# Editing a nanobody against a polyketide cyclase

The starting design is a 122-residue nanobody that sets all three of its binding loops, CDR1 to CDR3, against a polyketide cyclase from Micrococcales. All structures and effects on binding described here are computed predictions, not laboratory measurements.

Target sequence: MSTFNALVITAEPGVPFVDMVREVDAPVADVFRAHTDPALVAQWVGPRELTMKIDSWDPKIGGTWAFTHTDPEGNVYGFRGVFHDVVPNQGIVRTFEFDGFPGHTSLERVELEDLGGRTRIRSHSVFQSQEDRDGMVASGMERGVREGYERMDELLGLRAS

Starting nanobody: QVQLQESGGGLVQAGGSLRLSCAASGSTFILFRMGWYRQAPGKEREFVATITLGGRPKYADSVKGRFTISRDNAKNTVYLQMNSLKPEDTAVYYCAVSVSAFARKEEEFDYWGQGTQVTVSS

Folding the sequences together gives this model.
């Protein structure tokens, strides 16, 4: 019997950011590769019911990224941004924008902490306002992130799919 | 908070047309789905039409071919063009919106308008 590690999300009132913590039972190198190899990214990012198409994924300073998710009803959701830092096995800084909420760009830092064969992922996302943060949370962000990490576990062979 | 204001209701003769509008205000939320429901006196509220953020519509069978839903994302406004109106279309029409990408059913709409009366005389 297996269970997924908990996703902890903190969205404090009065500040425009979201913090998340998730442990993965894999080495940092595997987790980092899952974030940077577009063939792997396409297999885990987002909710289980959505299909992903990567339009660009260039994980280096100044590189762009863009993808779409398509739901079972055929609705298409587009996302894009720019990588501002990519440090092997340590972390990523990038911008994030949803095509359905144009101009409401946020900034995300993802840090990978080595736990000795396991990884703690810490993310810190900063929005232009608390209202932008709240709108993104209401959109279903937690489910998308939680299911994504569950799919990453499966991709890395940590759980049966 | 999202506040919804319907307009465009009124009295029309059978065979006529009306266009309903619903403007959403007071919110930075993403309006993933907007829709129209209606309730005639003594009846349960029923689905009329919905439209997604990307413009994909869905209609109740009873209005298909006569009603057209559309939206203007820049104005956060949804419209219902009602043609070939019948006395059976008489009801209070309610606007509804969902701020979640996963909401697909009536019970998952987050905000509702106060309604606008449509009366179709024979």

Numbering runs sequentially along each chain and follows no antibody scheme. In CDR1, binder T28, F29, I30 and F32 cover a surface that includes the target's aromatic Y77, F98 and F101 and its helix from E131 to S139. Binder R33 forms a salt bridge with target E73. In CDR2, binder T52 and R56 hold the target's E73 to N75 stretch, while binder L53 rests on target F98. In CDR3, binder A101, F102 and R104 reach target S139, P47 and E49, respectively.

Each step edits the template, meaning the best design so far, and is compared with it.

## Step 1: R56->L, F102->E

Problem: What happens when CDR2 loses a positive charge and CDR3 trades a ring for an acid?

Solution: The variant scores far below the template and has no reliable pose. Binder R56 originally hydrogen-bonds to the target's E73 backbone, which a leucine side chain cannot do. Binder F102 lies against target P47, G140 and R143, where glutamate probably replaces the ring poorly despite the nearby positive charge.

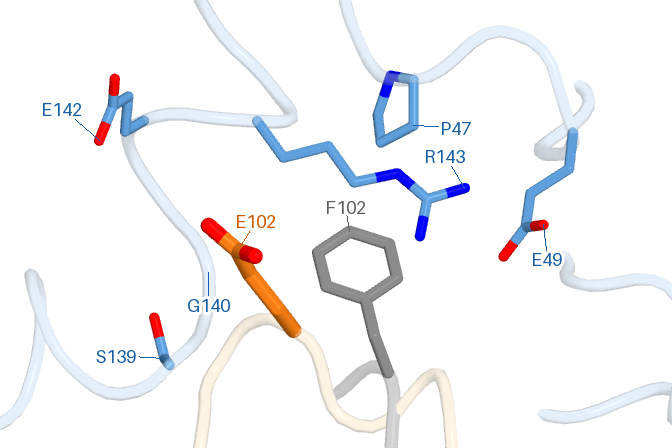
F102->E is laid onto the template's pose near target P47, G140 and R143, with the old side chain gray, the new one orange and target residues blue. In every panel, a dashed line is a polar contact in that particular model; the discussion ignores those that don't recur across predictions.

## Step 2: F29->I, F32->Y, T52->I, R104->S

Problem: How does the complex respond to edits across all three loops?

Solution: Predicted affinity decreases sharply, and the binder's placement becomes uncertain. Binder I52 lacks threonine's hydroxyl for bonding to target N75, and binder S104 cannot form the salt bridge to target E49. Binder F29 loses its ring beside the target helix, while binder F32 gains a hydroxyl near target Y77 and F98. Any of these could contribute.

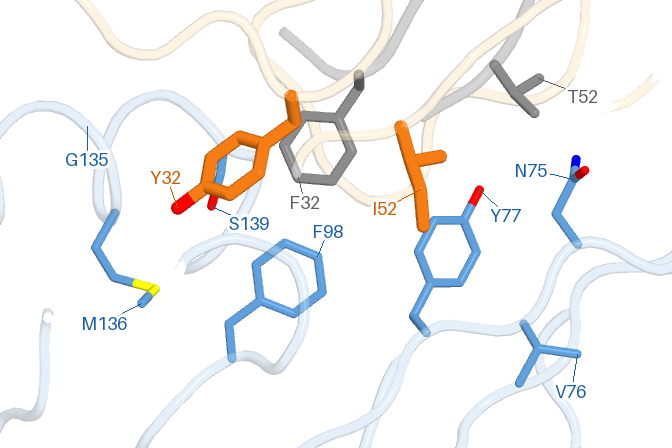
F32->Y and T52->I appear beside target N75, Y77, F98 and S139.

## Step 3: F32->L, R56->N

Problem: What do smaller side chains do at these CDR1 and CDR2 positions?

Solution: The pair is predicted to destabilize the complex severely, and no dependable pose emerges. Leucine may not fill the space that binder F32 occupies against target Y77, F98 and S139. Asparagine can donate hydrogen bonds, but may be too short to reach the target's E73 backbone.

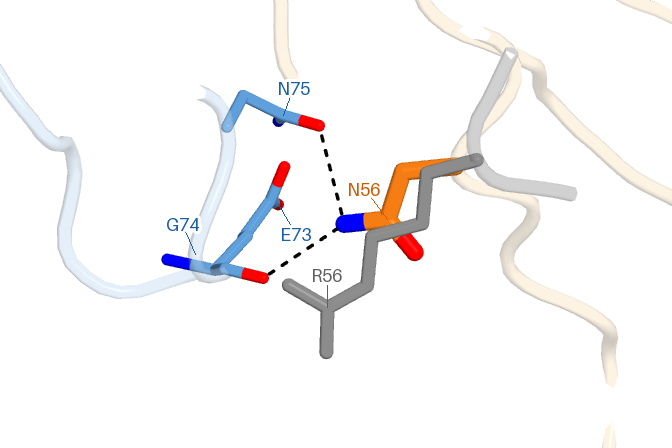
R56->N is shown with target E73, G74 and N75.

## Step 4: F29->G, R33->S

Problem: What follows from trimming two large CDR1 side chains?

Solution: The predicted effect is negative. Glycine removes the ring that covers target D134, G135 and A138, and serine removes the charge paired with target E73. Both losses are plausible causes, though the new pose is too uncertain to inspect.

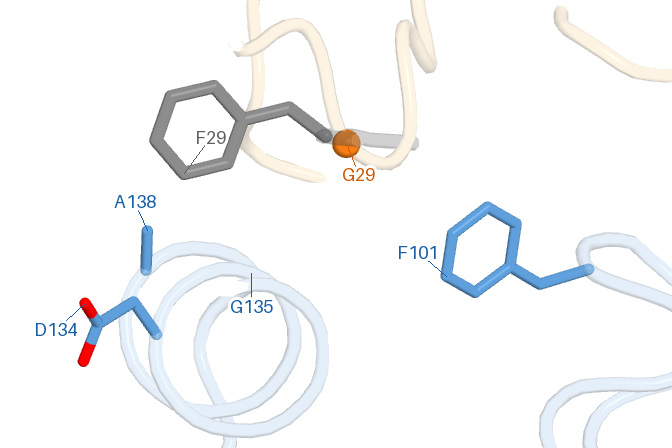
F29->G is drawn among target F101, D134, G135 and A138.

## Step 5: F29->N, R33->K, L53->M, R56->H

Problem: How do two conservative swaps fare alongside a new asparagine in CDR1 and a histidine in CDR2?

Solution: The variant underperforms badly in silico and cannot be placed reliably. Binder K33 keeps a charge suited to target E73, and binder M53 stays hydrophobic, as suits target F98. However, binder N29 gives up the ring against the target helix, and binder H56 is shorter than arginine and mostly neutral. Their separate costs are unknown.

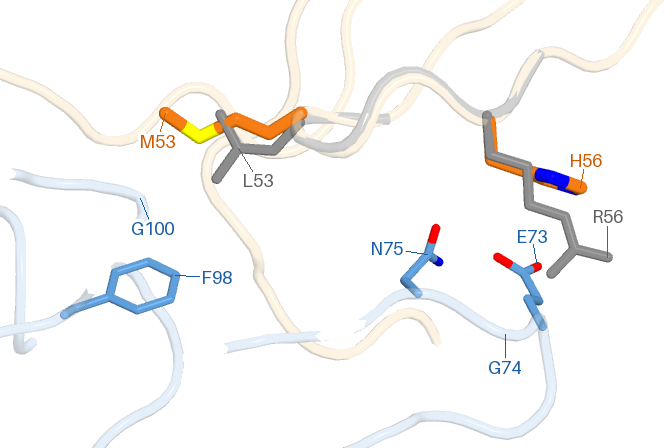
R56->H and L53->M are laid onto the template's pose near target E73, G74, F98 and G100.

## Step 6: F102->I, R104->P

Problem: What do a branched side chain and a proline do in CDR3?

Solution: The predicted effect is strongly negative, with no trustworthy pose. Isoleucine lacks the flat face that binder F102 offers target P47, G140 and R143. Proline removes the charge paired with target E49 and may also bend the loop.

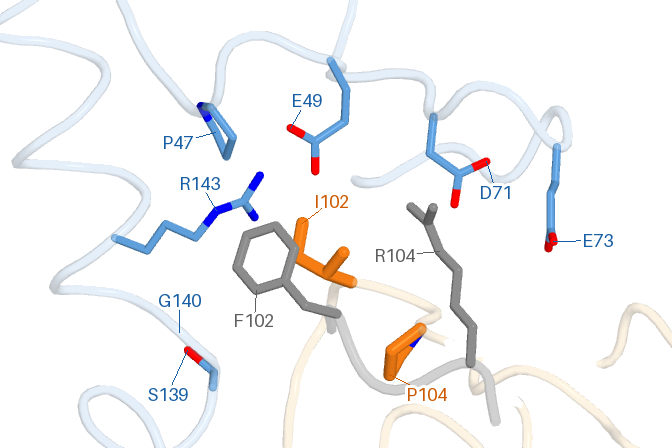
F102->I and R104->P appear with target P47, E49, E73, G140 and R143.

## Step 7: T28->R, I30->F, R33->L, R56->V

Problem: Suppose two CDR1 residues grow while two arginines become hydrophobic. Which way does the prediction move?

Solution: Predicted affinity decreases, and the pose is unresolved. Binder R33 and R56 both engage target E73, and neither replacement offers a polar side chain. The larger residues at binder positions 28 and 30 might also crowd target F101, which both originals touch.

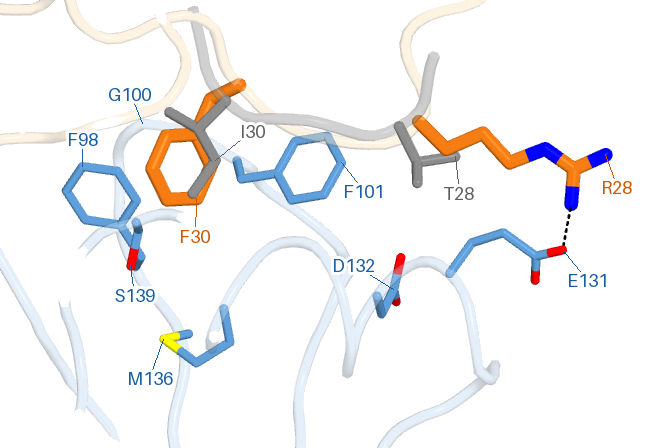
I30->F and T28->R are shown near target F98, F101 and E131.

## Step 8: I30->P, A101->M

Problem: What comes of a proline in CDR1 and a longer side chain in CDR3?

Solution: The pair is predicted to stabilize the complex, and both edits enter the template. Binder P30 keeps isoleucine's contacts with target F98 and F101. Binder M101 retains the backbone-to-backbone hydrogen bond with target S139 and now reaches target Y77, whose ring suits a flexible, sulfur-containing side chain.

Nearby, binder F29 trades target D134 and A138 for F101, M136 and S139, and binder T28 loses its hydrogen bond to the target's E131 backbone. The gain could reflect added packing, a stiffer CDR1 or both.

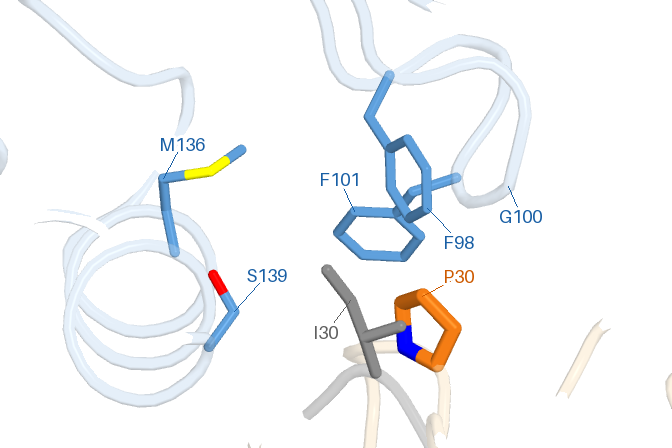
I30->P is drawn with target F98, F101, M136 and S139.

## Step 9: P30->I, V99->Y, S100->N, M101->F

Problem: What if CDR1 regains its isoleucine while CDR3 takes two rings and an amide?

Solution: This variant scores below the template. Binder I30 still meets target F98 and F101, binder Y99 keeps valine's contact with target A138, and binder N100 only grazes the surface, as serine does. The binder's new F101 adds target L50 to its contacts, but binder F32 loses target Y77 and binder F29 loses target S139. Extra bulk may be displacing useful packing, although losing the proline could also matter.

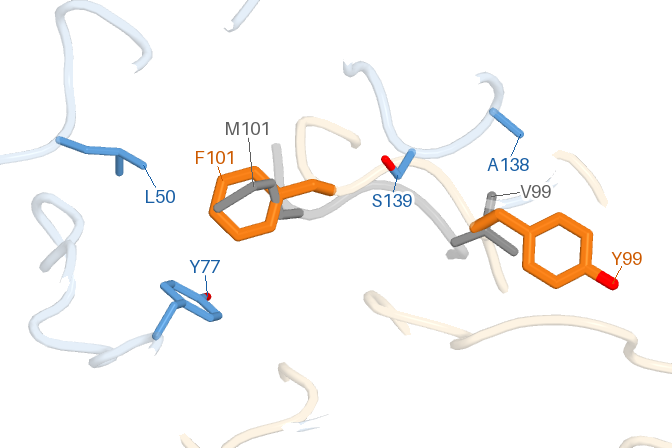
M101->F and V99->Y appear beside target L50, Y77, A138 and S139.

## Step 10: G54->F, V99->L

Problem: How does extra hydrophobic bulk in CDR2 and CDR3 fare?

Solution: It underperforms in silico. Binder G54 has no lasting target contact, whereas phenylalanine there meets target N75, Y77 and F98. Binder L99 touches target A138 just as valine does. These contacts do not explain the decline, but CDR2 may need glycine's backbone freedom.

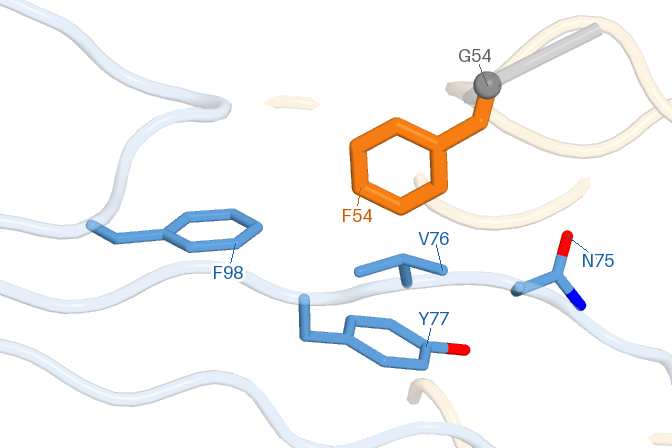
G54->F is shown with target N75, Y77 and F98.

## Step 11: G54->F, E108->D

Problem: What happens when the same phenylalanine comes with a shorter acid in CDR3?

Solution: The predicted effect is again negative. Binder F54 reaches target Y77 and F98, while binder position 108 makes no steady contact with either acid. The ring is the common suspect in these two steps, though it is never tested alone. More contact need not mean higher predicted affinity.

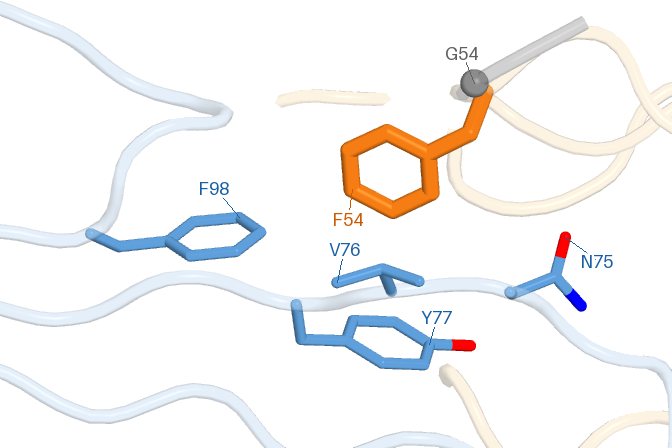
G54->F is drawn near target N75, V76, Y77 and F98.

## Step 12: V99->I, R104->G

Problem: What results when one CDR3 side chain grows a little and another disappears?

Solution: The edits are predicted to destabilize the complex. Binder I99 preserves the contact with target A138. In this template, binder R104 forms salt bridges with target D71 and E73, whereas glycine merely brushes E73. The lost charge pairing is the likelier cause.

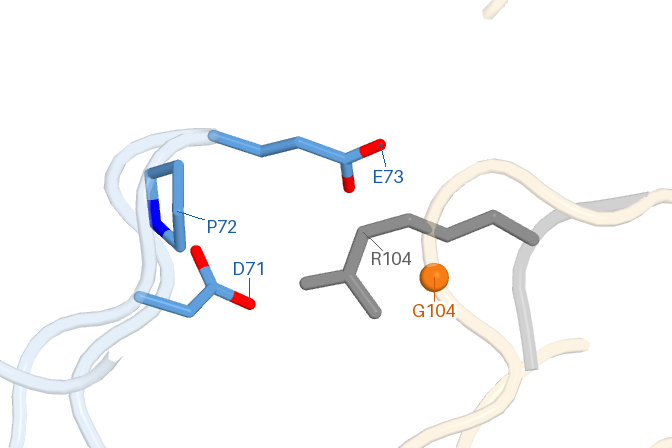
R104->G appears beside target D71, P72 and E73.

## Step 13: T52->I, R56->N, K58->R, F102->M

Problem: How does a reworked CDR2 combine with another methionine in CDR3?

Solution: Predicted affinity decreases steeply, leaving no credible pose. Binder T52 loses the hydroxyl suited to target N75, and binder R56 loses its long reach to the backbone of target E73 and G74. Arginine could preserve binder K58's salt bridge with target E73. Methionine may fit target P47, G140 and R143 less well than a flat ring does.

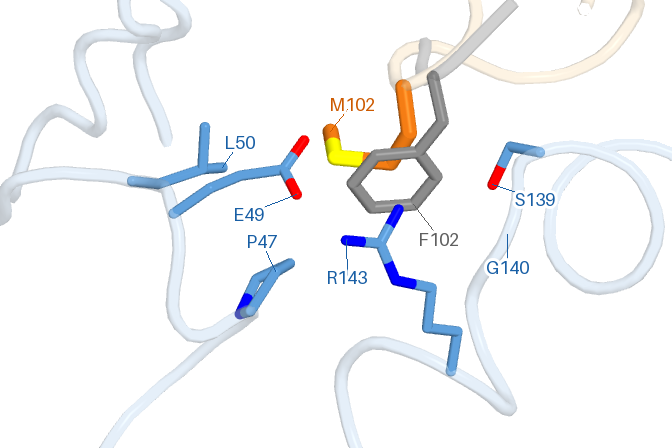
F102->M is shown among target P47, L50, G140 and R143.

## Step 14: T52->S, V99->L, K105->T, F109->M

Problem: What does removing a methyl group in CDR2 do alongside three CDR3 edits?

Solution: The variant outperforms the template in silico, and all four edits carry forward. Binder S52 keeps the hydrogen bond to target N75 without threonine's packing, suggesting that the hydroxyl is the useful part. Binder L99 still meets target A138, binder positions 105 and 109 have no steady contact before or after, and binder R56 stops packing against target E73. The contacts do not account for the gain, and no single edit can take the credit.

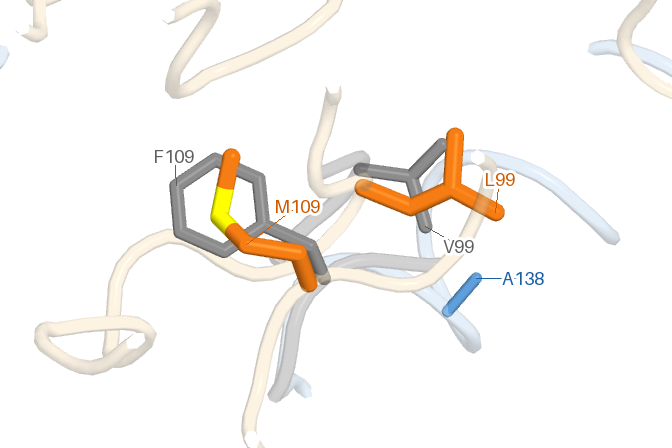
V99->L and F109->M are drawn with target A138.

## Step 15: L53->G, S100->N

Problem: What if CDR2 sheds a side chain while a CDR3 serine becomes asparagine?

Solution: The result scores far below the template. Binder N100 now rests against target S139, which serine only skims, but binder G53 loses leucine's contact with target F98. Uncovering that ring plausibly costs much, although asparagine, also present in step 9, may share the blame.

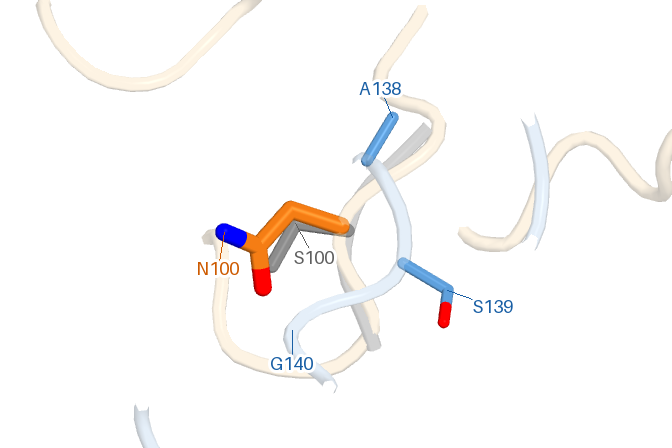
S100->N appears near target A138, S139 and G140.

## Step 16: S98->A, E108->D

Problem: What follows from removing a hydroxyl and shortening an acid in CDR3?

Solution: Predicted affinity increases, and both edits join the template. Neither binder position has steady target contact before or after, so any explanation is indirect, perhaps a better-supported loop shape. E108->D also appears in step 11 with the opposite outcome, and its own contribution remains unknown.

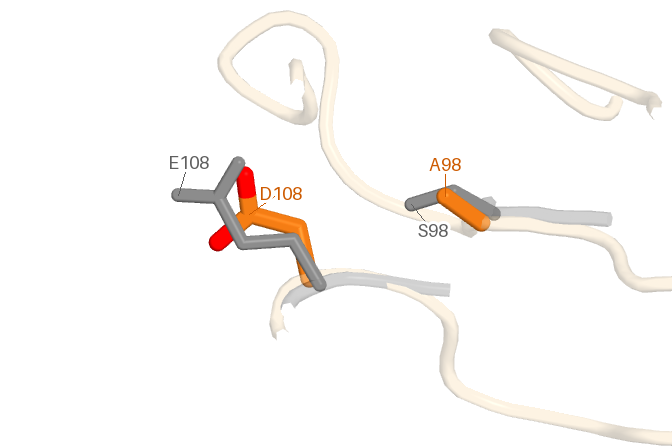
S98->A and E108->D are shown with no target residue close enough to draw.

## The resulting design

The best design overall comes from step 16 and scores far above the start, with a confidently predicted interface. It carries I30->P, T52->S, S98->A, V99->L, A101->M, K105->T, E108->D and F109->M.

Final nanobody: QVQLQESGGGLVQAGGSLRLSCAASGSTFPLFRMGWYRQAPGKEREFVATISLGGRPKYADSVKGRFTISRDNAKNTVYLQMNSLKPEDTAVYYCAVALSMFARTEEDMDYWGQGTQVTVSS

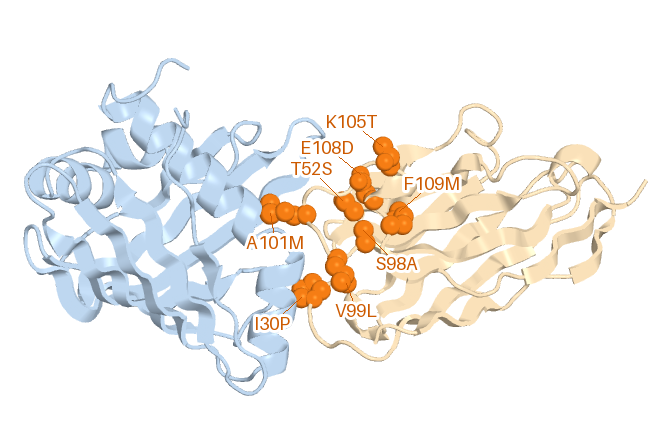
The whole final complex shows the target in pale blue, the binder in pale orange and the side chains that differ from the start as orange spheres.

## What this target wants from a binder

The predictions favor hydrophobic cover over the target's Y77, F98 and F101 and the adjoining helix. The binder supplies it with rings at F29 and F32, a compact P30, leucines at 53 and 99, and a flexible M101 whose backbone bonds to target S139. Another binder ring, F102, suits target P47, G140 and R143.

Around target D71, E73 and N75, they favor positive charges and hydrogen-bond donors. Binder R33, K58 and R104 form salt bridges, binder R56 reaches the target backbone, and a small hydroxyl residue at binder position 52 meets target N75.

Because every step combines edits, these preferences are inferences. The predictions argue against removing those arginines, replacing the interface phenylalanines, stripping binder L53 or putting a bulky ring at binder G54. They favor keeping these anchors while making modest changes around them, including at CDR3 positions with no steady target contact.